# Shaping a minibinder against a DNA repair ATPase

The target is a DNA repair ATPase from Pasteurellaceae, possibly a single domain of it. Its binding site spans helices, strands and a loop, mixing positively charged side chains with small hydrophobic patches.

Target sequence: MQAKALTDEYNTELYTYSTYQHRFKGKLRQMVLAEMKEKPNHYFSVNELTELVLIQDGQEPIIQPQHTVSVRGALKHWLDKGVIERLEQGVTNVRWKLKV

Starting binder, 64 residues: QSRRELLLEAAKAIAKDFDIEYDGAFERKIISYITSNYSERELSKLYNDDLIFNFIETVIFKVA

Backbone model:
């Protein structure tokens, strides 16, 4: 029997999200900013940045929710500092860019 | 797992990383905003994790 392949994980997806600390070996906030500085005029999606920072961290670039949520937190950090901007083209069409 | 459950799970996860307290009042704001602004047909277009998380992130920016 495959108990919902991840039975505890299915019910613990909420807890897994809440415990997604240290999913990266490096300092995620700095890695996100470094990737954005490489292309200062580019409008990044979260998935795009997540793939780039996974590669920078020496991991396979297999994006999962725990990765993207952490990257969103890093983006919020830099947004609050006025270092980057969030561009909302629609409710699901969001891009992030280094502030010039 | 229903779309409602996925949306609220995403909201909890993003709120935590945004350093926002996710309590019943915040959850009610999320639910109220979504139900007031979007039909079920519109919500059915959220068919993958990327769309769900982008959507709920945007909602959080509206209600927070």

The binder meets this site with helices 1 and 4. All structures and binding effects described here are computed, and none is measured in a laboratory. Each step makes substitutions in the template, meaning the best binder so far.

## The two contact helices

Step 1. Glu9Asp with Phe61Glu would impair recognition of the target. True?

Result: True, predicted recognition is greatly impaired, and no reliable pose emerges. Binder Phe61 rests against target Lys76, Leu79 and Arg86. Glutamate might suit their charges but sacrifices hydrophobic packing, although neither substitution is tested alone.

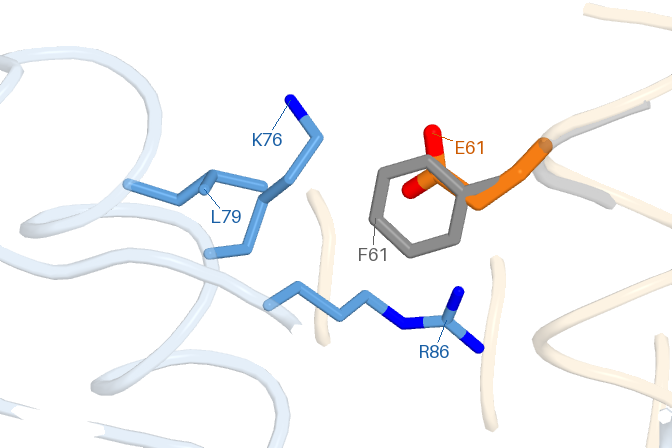
Phe61Glu, laid onto the template's pose, with the old side chain gray, the new one orange and target Lys76, Leu79 and Arg86 blue. These views use one predicted model apiece and draw its polar contacts as dashes; a bond that most other predictions lack is treated as absent in the text.

Step 2. Is the Glu9Arg version a better binder than the template?

Result: No, it is predicted to be poorer. Binder Glu9 grazes target Leu14 and Tyr17, whereas arginine grazes Asn11 and Leu14. The pose shifts and binder Ala13 loses target Tyr17, so the charge reversal may disturb nearby packing.

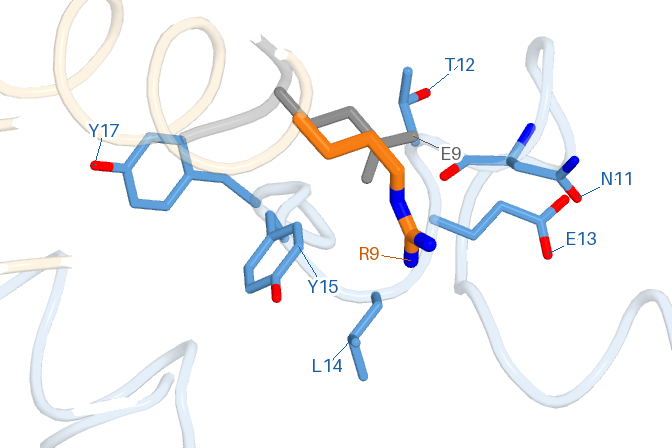
Glu9Arg beside target Asn11, Leu14 and Tyr17.

Step 3. How does Phe53Ile with Glu57Met alter the interaction?

Result: The modelled interaction is sharply diminished, leaving the binder's placement uncertain. Methionine cannot keep binder Glu57's salt bridges to target Arg72 and Arg86, and isoleucine removes the ring lying against target Tyr17 and Val69. Either loss could matter.

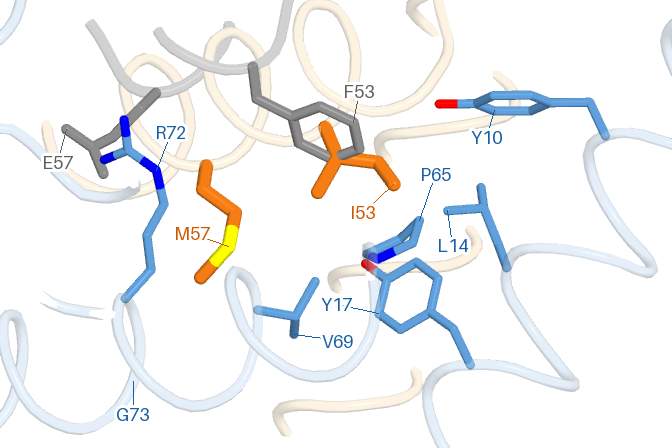
Phe53Ile and Glu57Met with target Tyr17, Val69 and Arg72.

Step 4. Would you expect Phe53Tyr to destabilise the complex?

Result: No, the complex is predicted to be stabilised, and this variant becomes the template. The ring keeps target Val69 and trades Tyr17 for Pro65 as the pose shifts, while binder Ala13 also leaves target Tyr17. The added hydroxyl may favor a different seating while preserving aromatic packing.

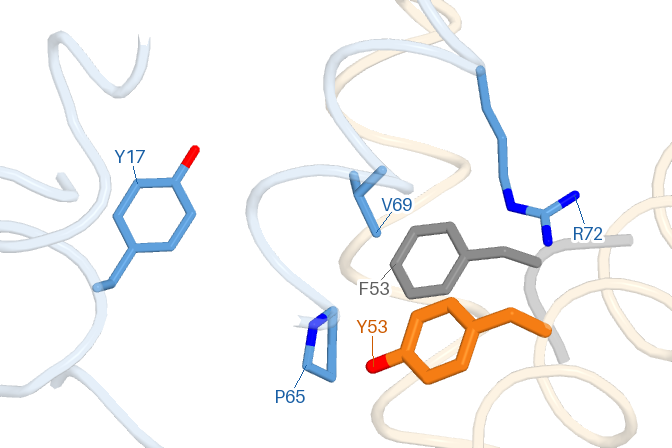
Phe53Tyr among target Tyr17, Pro65 and Val69.

## Helix 4 and the outlying positions

Step 5. Does Leu6Arg with Lys45Leu improve or worsen binding?

Result: It worsens predicted binding greatly. Neither position holds a steady target contact before or after. Binder Tyr53 loses target Pro65, but the contacts do not reveal why.

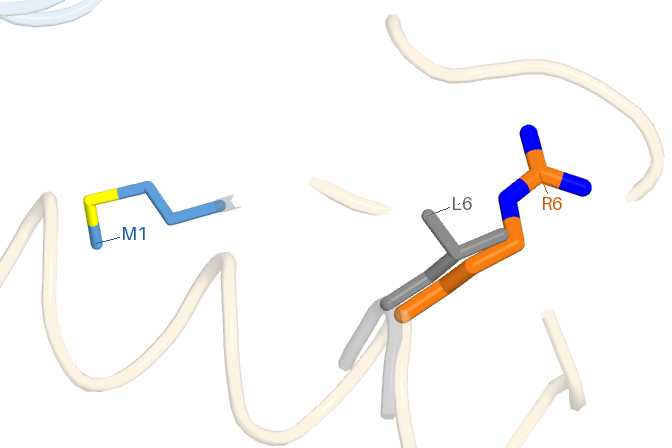
Leu6Arg with target Met1.

Step 6. Asn54Asp would impair recognition. True?

Result: True, computed recognition suffers severely. Binder Asn54 hydrogen-bonds to target Arg72 and the backbone of Thr92. Aspartate forms a salt bridge with Arg72 and still touches Thr92, but the backbone bond disappears and the pose shifts. A charge may be awkward beside this loop, even with a partner available.

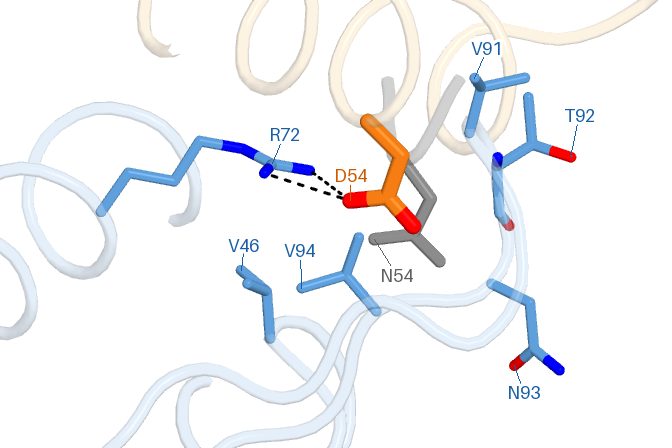
Asn54Asp near target Arg72, Thr92 and Val94.

Step 7. Does Lys45Leu alone make a better binder than the template?

Result: No, a poorer one is predicted. Neither side chain at this helix 3 position engages the target. Binder Asn54 gains target Val94, but binder Tyr53 and Thr58 lose target Pro65 and Val91 respectively, suggesting an indirect effect.

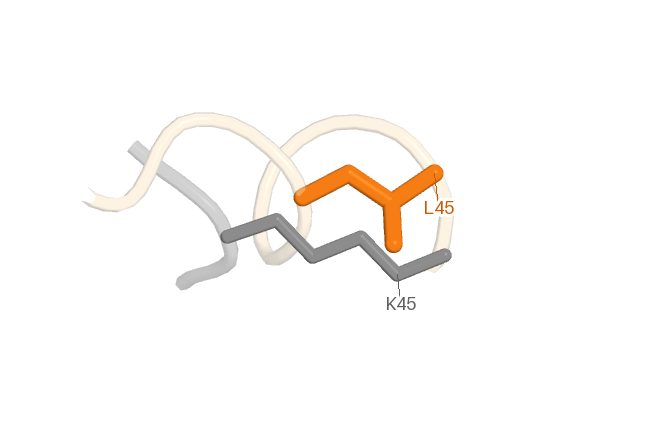
Lys45Leu, with no target residue close enough to draw.

Step 8. How does Asp49Trp alter the interaction?

Result: The predicted interaction is greatly diminished, with no dependable pose. Binder Asp49, on helix 4, only brushes target Pro65. There may be too little room at this edge for tryptophan.

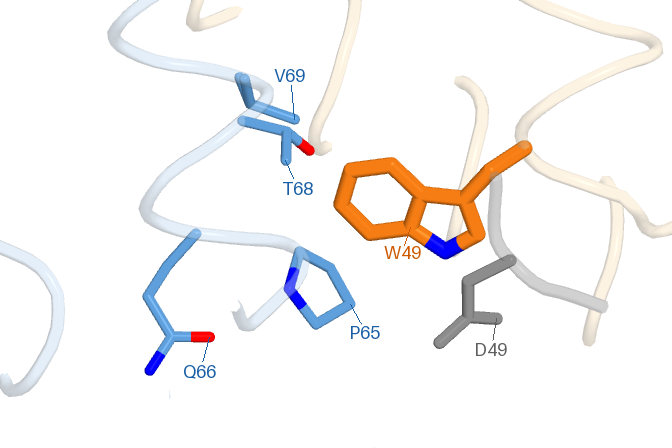
Asp49Trp, laid onto the template's pose, near target Pro65, Gln66 and Val69.

Step 9. Would you expect Leu6Arg alone to destabilise the complex?

Result: Yes, the modelled complex is strongly destabilised. Binder position 6 still has no steady target partner. Packing against target Pro65 and Val91 is lost from binder Tyr53 and Thr58, although binder Asn54 gains target Val94. This substitution could suffice to explain step 5, perhaps because leucine supports the binder's own fold.

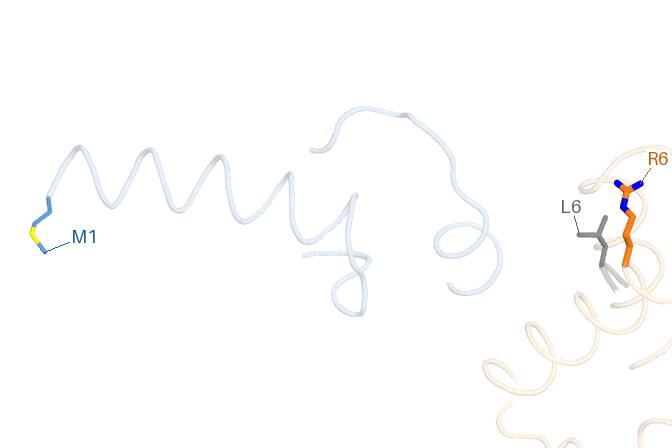
Leu6Arg shown with target Met1.

## Around target Arg72 and the neighbouring loop

Step 10. Can you tell whether Ile14Thr improves or worsens binding?

Result: It worsens predicted binding severely, and no trustworthy pose remains. Binder Ile14, on helix 1, lies against target Arg72. Smaller, more polar threonine probably covers the arginine's hydrocarbon stem less well.

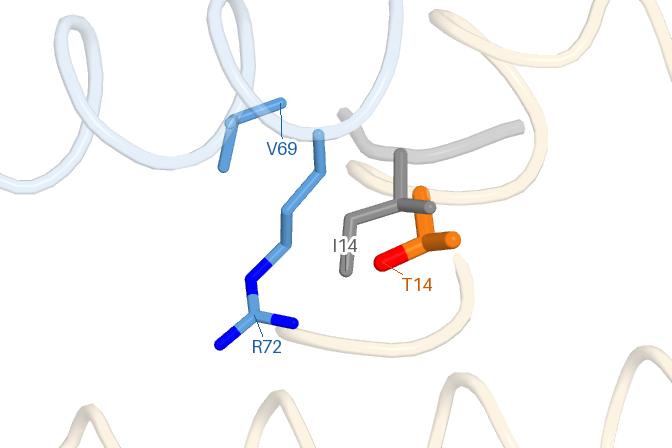
Ile14Thr beside target Val69 and Arg72.

Step 11. Glu57Asp would impair recognition. True?

Result: True, predicted recognition falls steeply, and the pose becomes uncertain. Binder Glu57 forms salt bridges with target Arg72 and Arg86. Aspartate keeps the charge but is one carbon shorter, which suggests that reach matters here too.

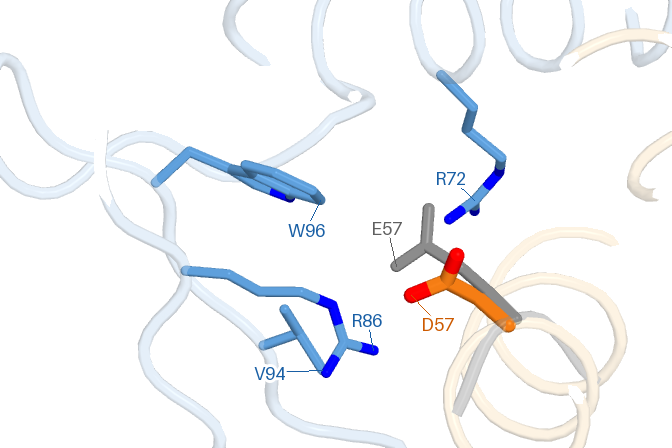
Glu57Asp, laid onto the template's pose, with target Arg72 and Arg86.

Step 12. Is the version with Leu51Gln and Asn54Asp a better binder?

Result: No, it is computed to be poorer. Both binder positions keep touching target Thr92, while Asp54 pairs with target Arg72 and gains packing and a backbone hydrogen bond at Val94. Binder Tyr53 and Thr58 lose target Pro65 and Val91. The setback is smaller than with Asn54Asp alone, so glutamine may partly compensate.

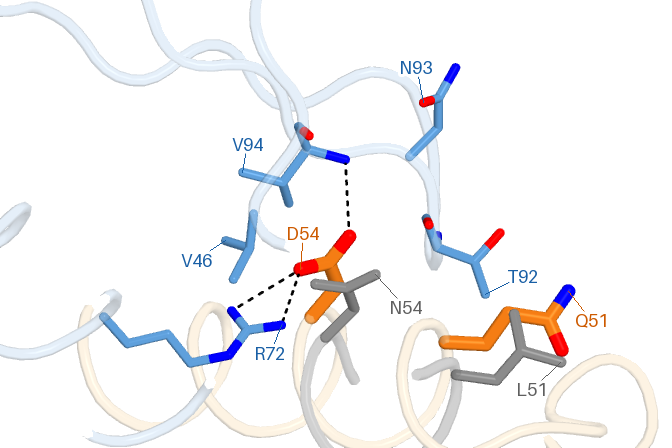
Leu51Gln and Asn54Asp with target Arg72, Thr92 and Val94.

Step 13. How does Lys45Leu with Asn54Asp alter the interaction?

Result: The computed interaction is greatly diminished. Binder Leu45 makes no steady contact, and Asp54 pairs with target Arg72 but leaves Thr92 for Val94. Binder Tyr53 and Thr58 again lose target Pro65 and Val91. Each substitution is unfavorable alone, and neither rescues the other.

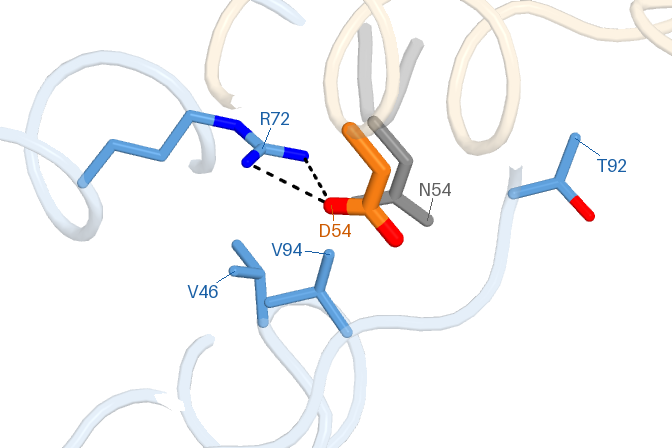
Asn54Asp beside target Val46, Arg72, Thr92 and Val94.

Step 14. Would you expect Lys16Pro with Tyr53Leu to destabilise the complex?

Result: Yes, severe destabilisation is predicted, without a reliable pose. Binder Lys16 has no steady target partner, but proline could disrupt helix 1. Leucine removes the ring that meets target Pro65 and Val69. Their contributions cannot be separated.

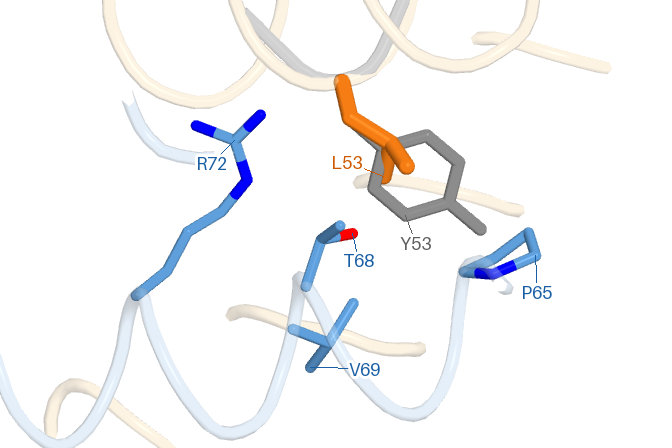
Tyr53Leu, laid onto the template's pose, near target Pro65 and Val69.

Step 15. Does Asn54Gly improve or worsen binding?

Result: Neither; it looks neutral in the prediction, and the template stays. Glycine only skims target Arg72, Val91 and Thr92, and binder Thr58 loses target Glu88. Asparagine's hydrogen bonds thus seem dispensable, so aspartate's penalty more likely reflects the added charge than a lost bond.

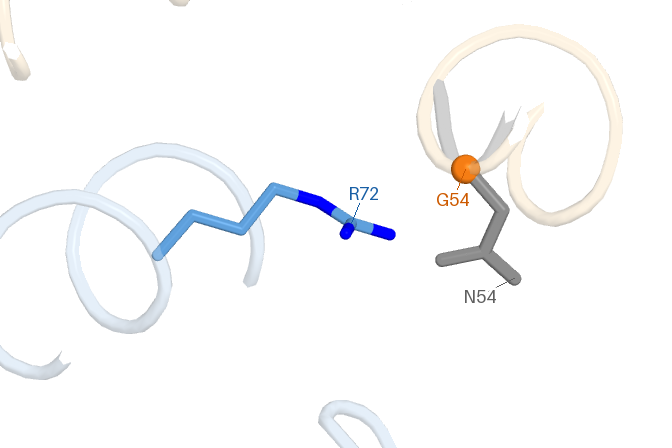
Asn54Gly near target Arg72, with the template laid onto the new pose.

Step 16. Phe18Gln with Asn54Lys would impair recognition. True?

Result: True, modelled recognition is badly impaired, with no convincing pose. Glutamine removes the helix 1 ring covering target Arg72, Gly73 and Lys76, while lysine brings positive charge near Arg72. Either or both could be responsible.

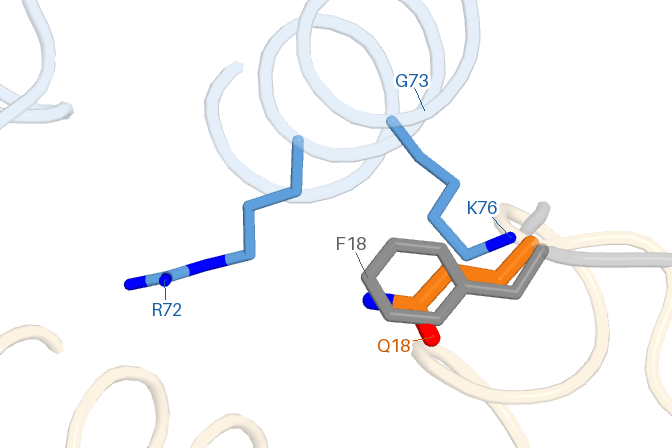
Phe18Gln, laid onto the template's pose, with target Arg72, Gly73 and Lys76.

Step 17. Is the Asn54His version a better binder than the template?

Result: No, it is predicted to be far poorer and cannot be placed reliably. Since glycine is tolerated, losing asparagine's bonds is an unlikely cause. Histidine's ring may instead crowd the space between target Arg72 and Thr92.

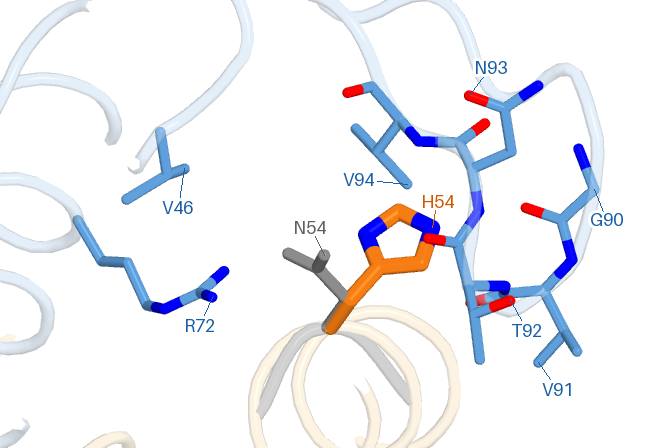
Asn54His, laid onto the template's pose, near target Arg72, Val91 and Thr92.

## Along the target helix from Val69 to Leu79

Step 18. How does Glu9Asp with Asp17Asn alter the interaction?

Result: The predicted interaction is enhanced, and both helix 1 substitutions join the template. Binder position 9 has no steady contact before or after. Binder Asn17 keeps target Val69 but drops aspartate's hydrogen bond to the Ser70 backbone. Binder Asn54 gains target Val94, while binder Ala13 loses target Val69. These contacts do not clearly explain the gain, and neither substitution can be credited alone.

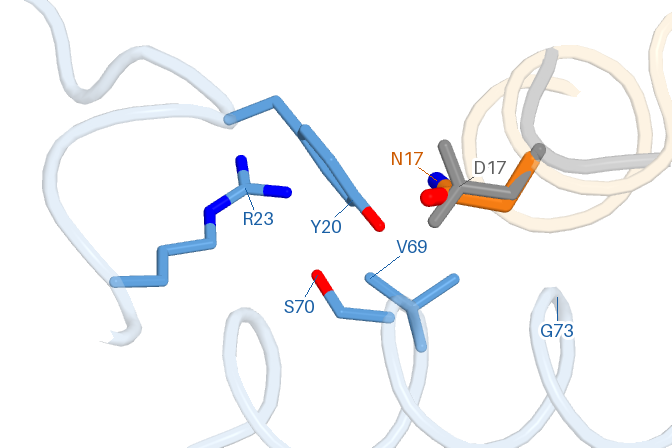
Asp17Asn beside target Val69, Ser70 and Gly73.

Step 19. Would you expect Asn17Ala with Phe61Leu to destabilise the complex?

Result: No, predicted stability stays about the same, and the template is kept. Binder Ala17 merely brushes target Val69 and Gly73, while Leu61 retains the packing against target Lys76, Leu79 and Arg86. Among other changes, binder Asp50 gains a salt bridge to target Arg72 and binder Thr58 loses target Val91, so gains and losses may cancel.

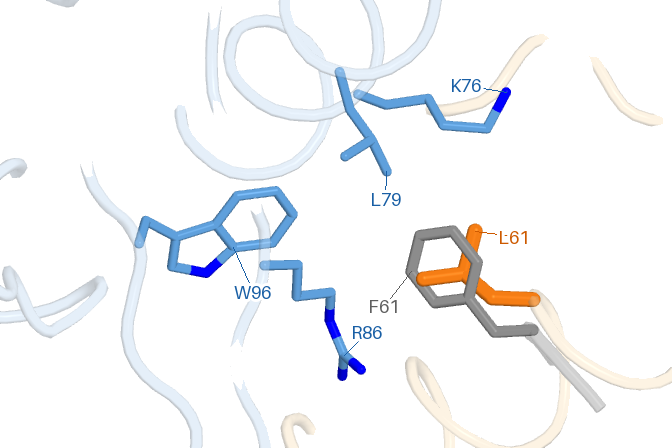
Phe61Leu with target Lys76, Leu79 and Arg86.

## The whole interface

The best design carries Glu9Asp, Asp17Asn and Phe53Tyr. It is predicted to bind far better than the starting binder, with a confidently modelled interface.

Final sequence: QSRRELLLDAAKAIAKNFDIEYDGAFERKIISYITSNYSERELSKLYNDDLIYNFIETVIFKVA

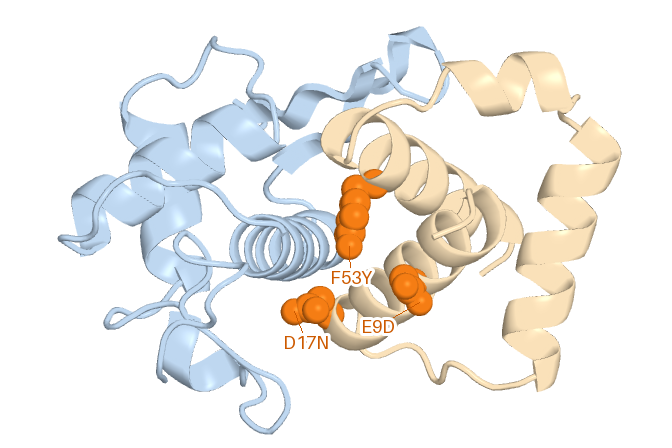
The final complex, with the target pale blue, the binder pale orange and the side chains from Glu9Asp, Asp17Asn and Phe53Tyr as orange spheres.

The predictions favor a binder that surrounds target Arg72 and Arg86 with hydrophobic packing and an acid long enough to reach both. Binder Ile14 and Glu57 have the clearest support. Binder Phe18 and Phe61 cover the neighbouring surface, with leucine tolerated at 61 alongside Asn17Ala. Binder Tyr38, Leu51, Phe55 and Thr58 hold the target's Val91–Thr92 loop, and binder Asp50 hydrogen-bonds to target Asn47.

At binder position 54, the predictions favor a small, uncharged residue, either asparagine or glycine. They prefer tyrosine to phenylalanine at 53, although it is not among the final design's steady contacts, and they favor Asp9 and Asn17 as a pair. They argue against shortening Glu57, replacing Ile14 with something smaller and polar, adding charge or bulk at 54, and placing tryptophan at 49 or arginine at 9. They also favor keeping binder Leu6 and Lys45, even though neither steadily touches the target.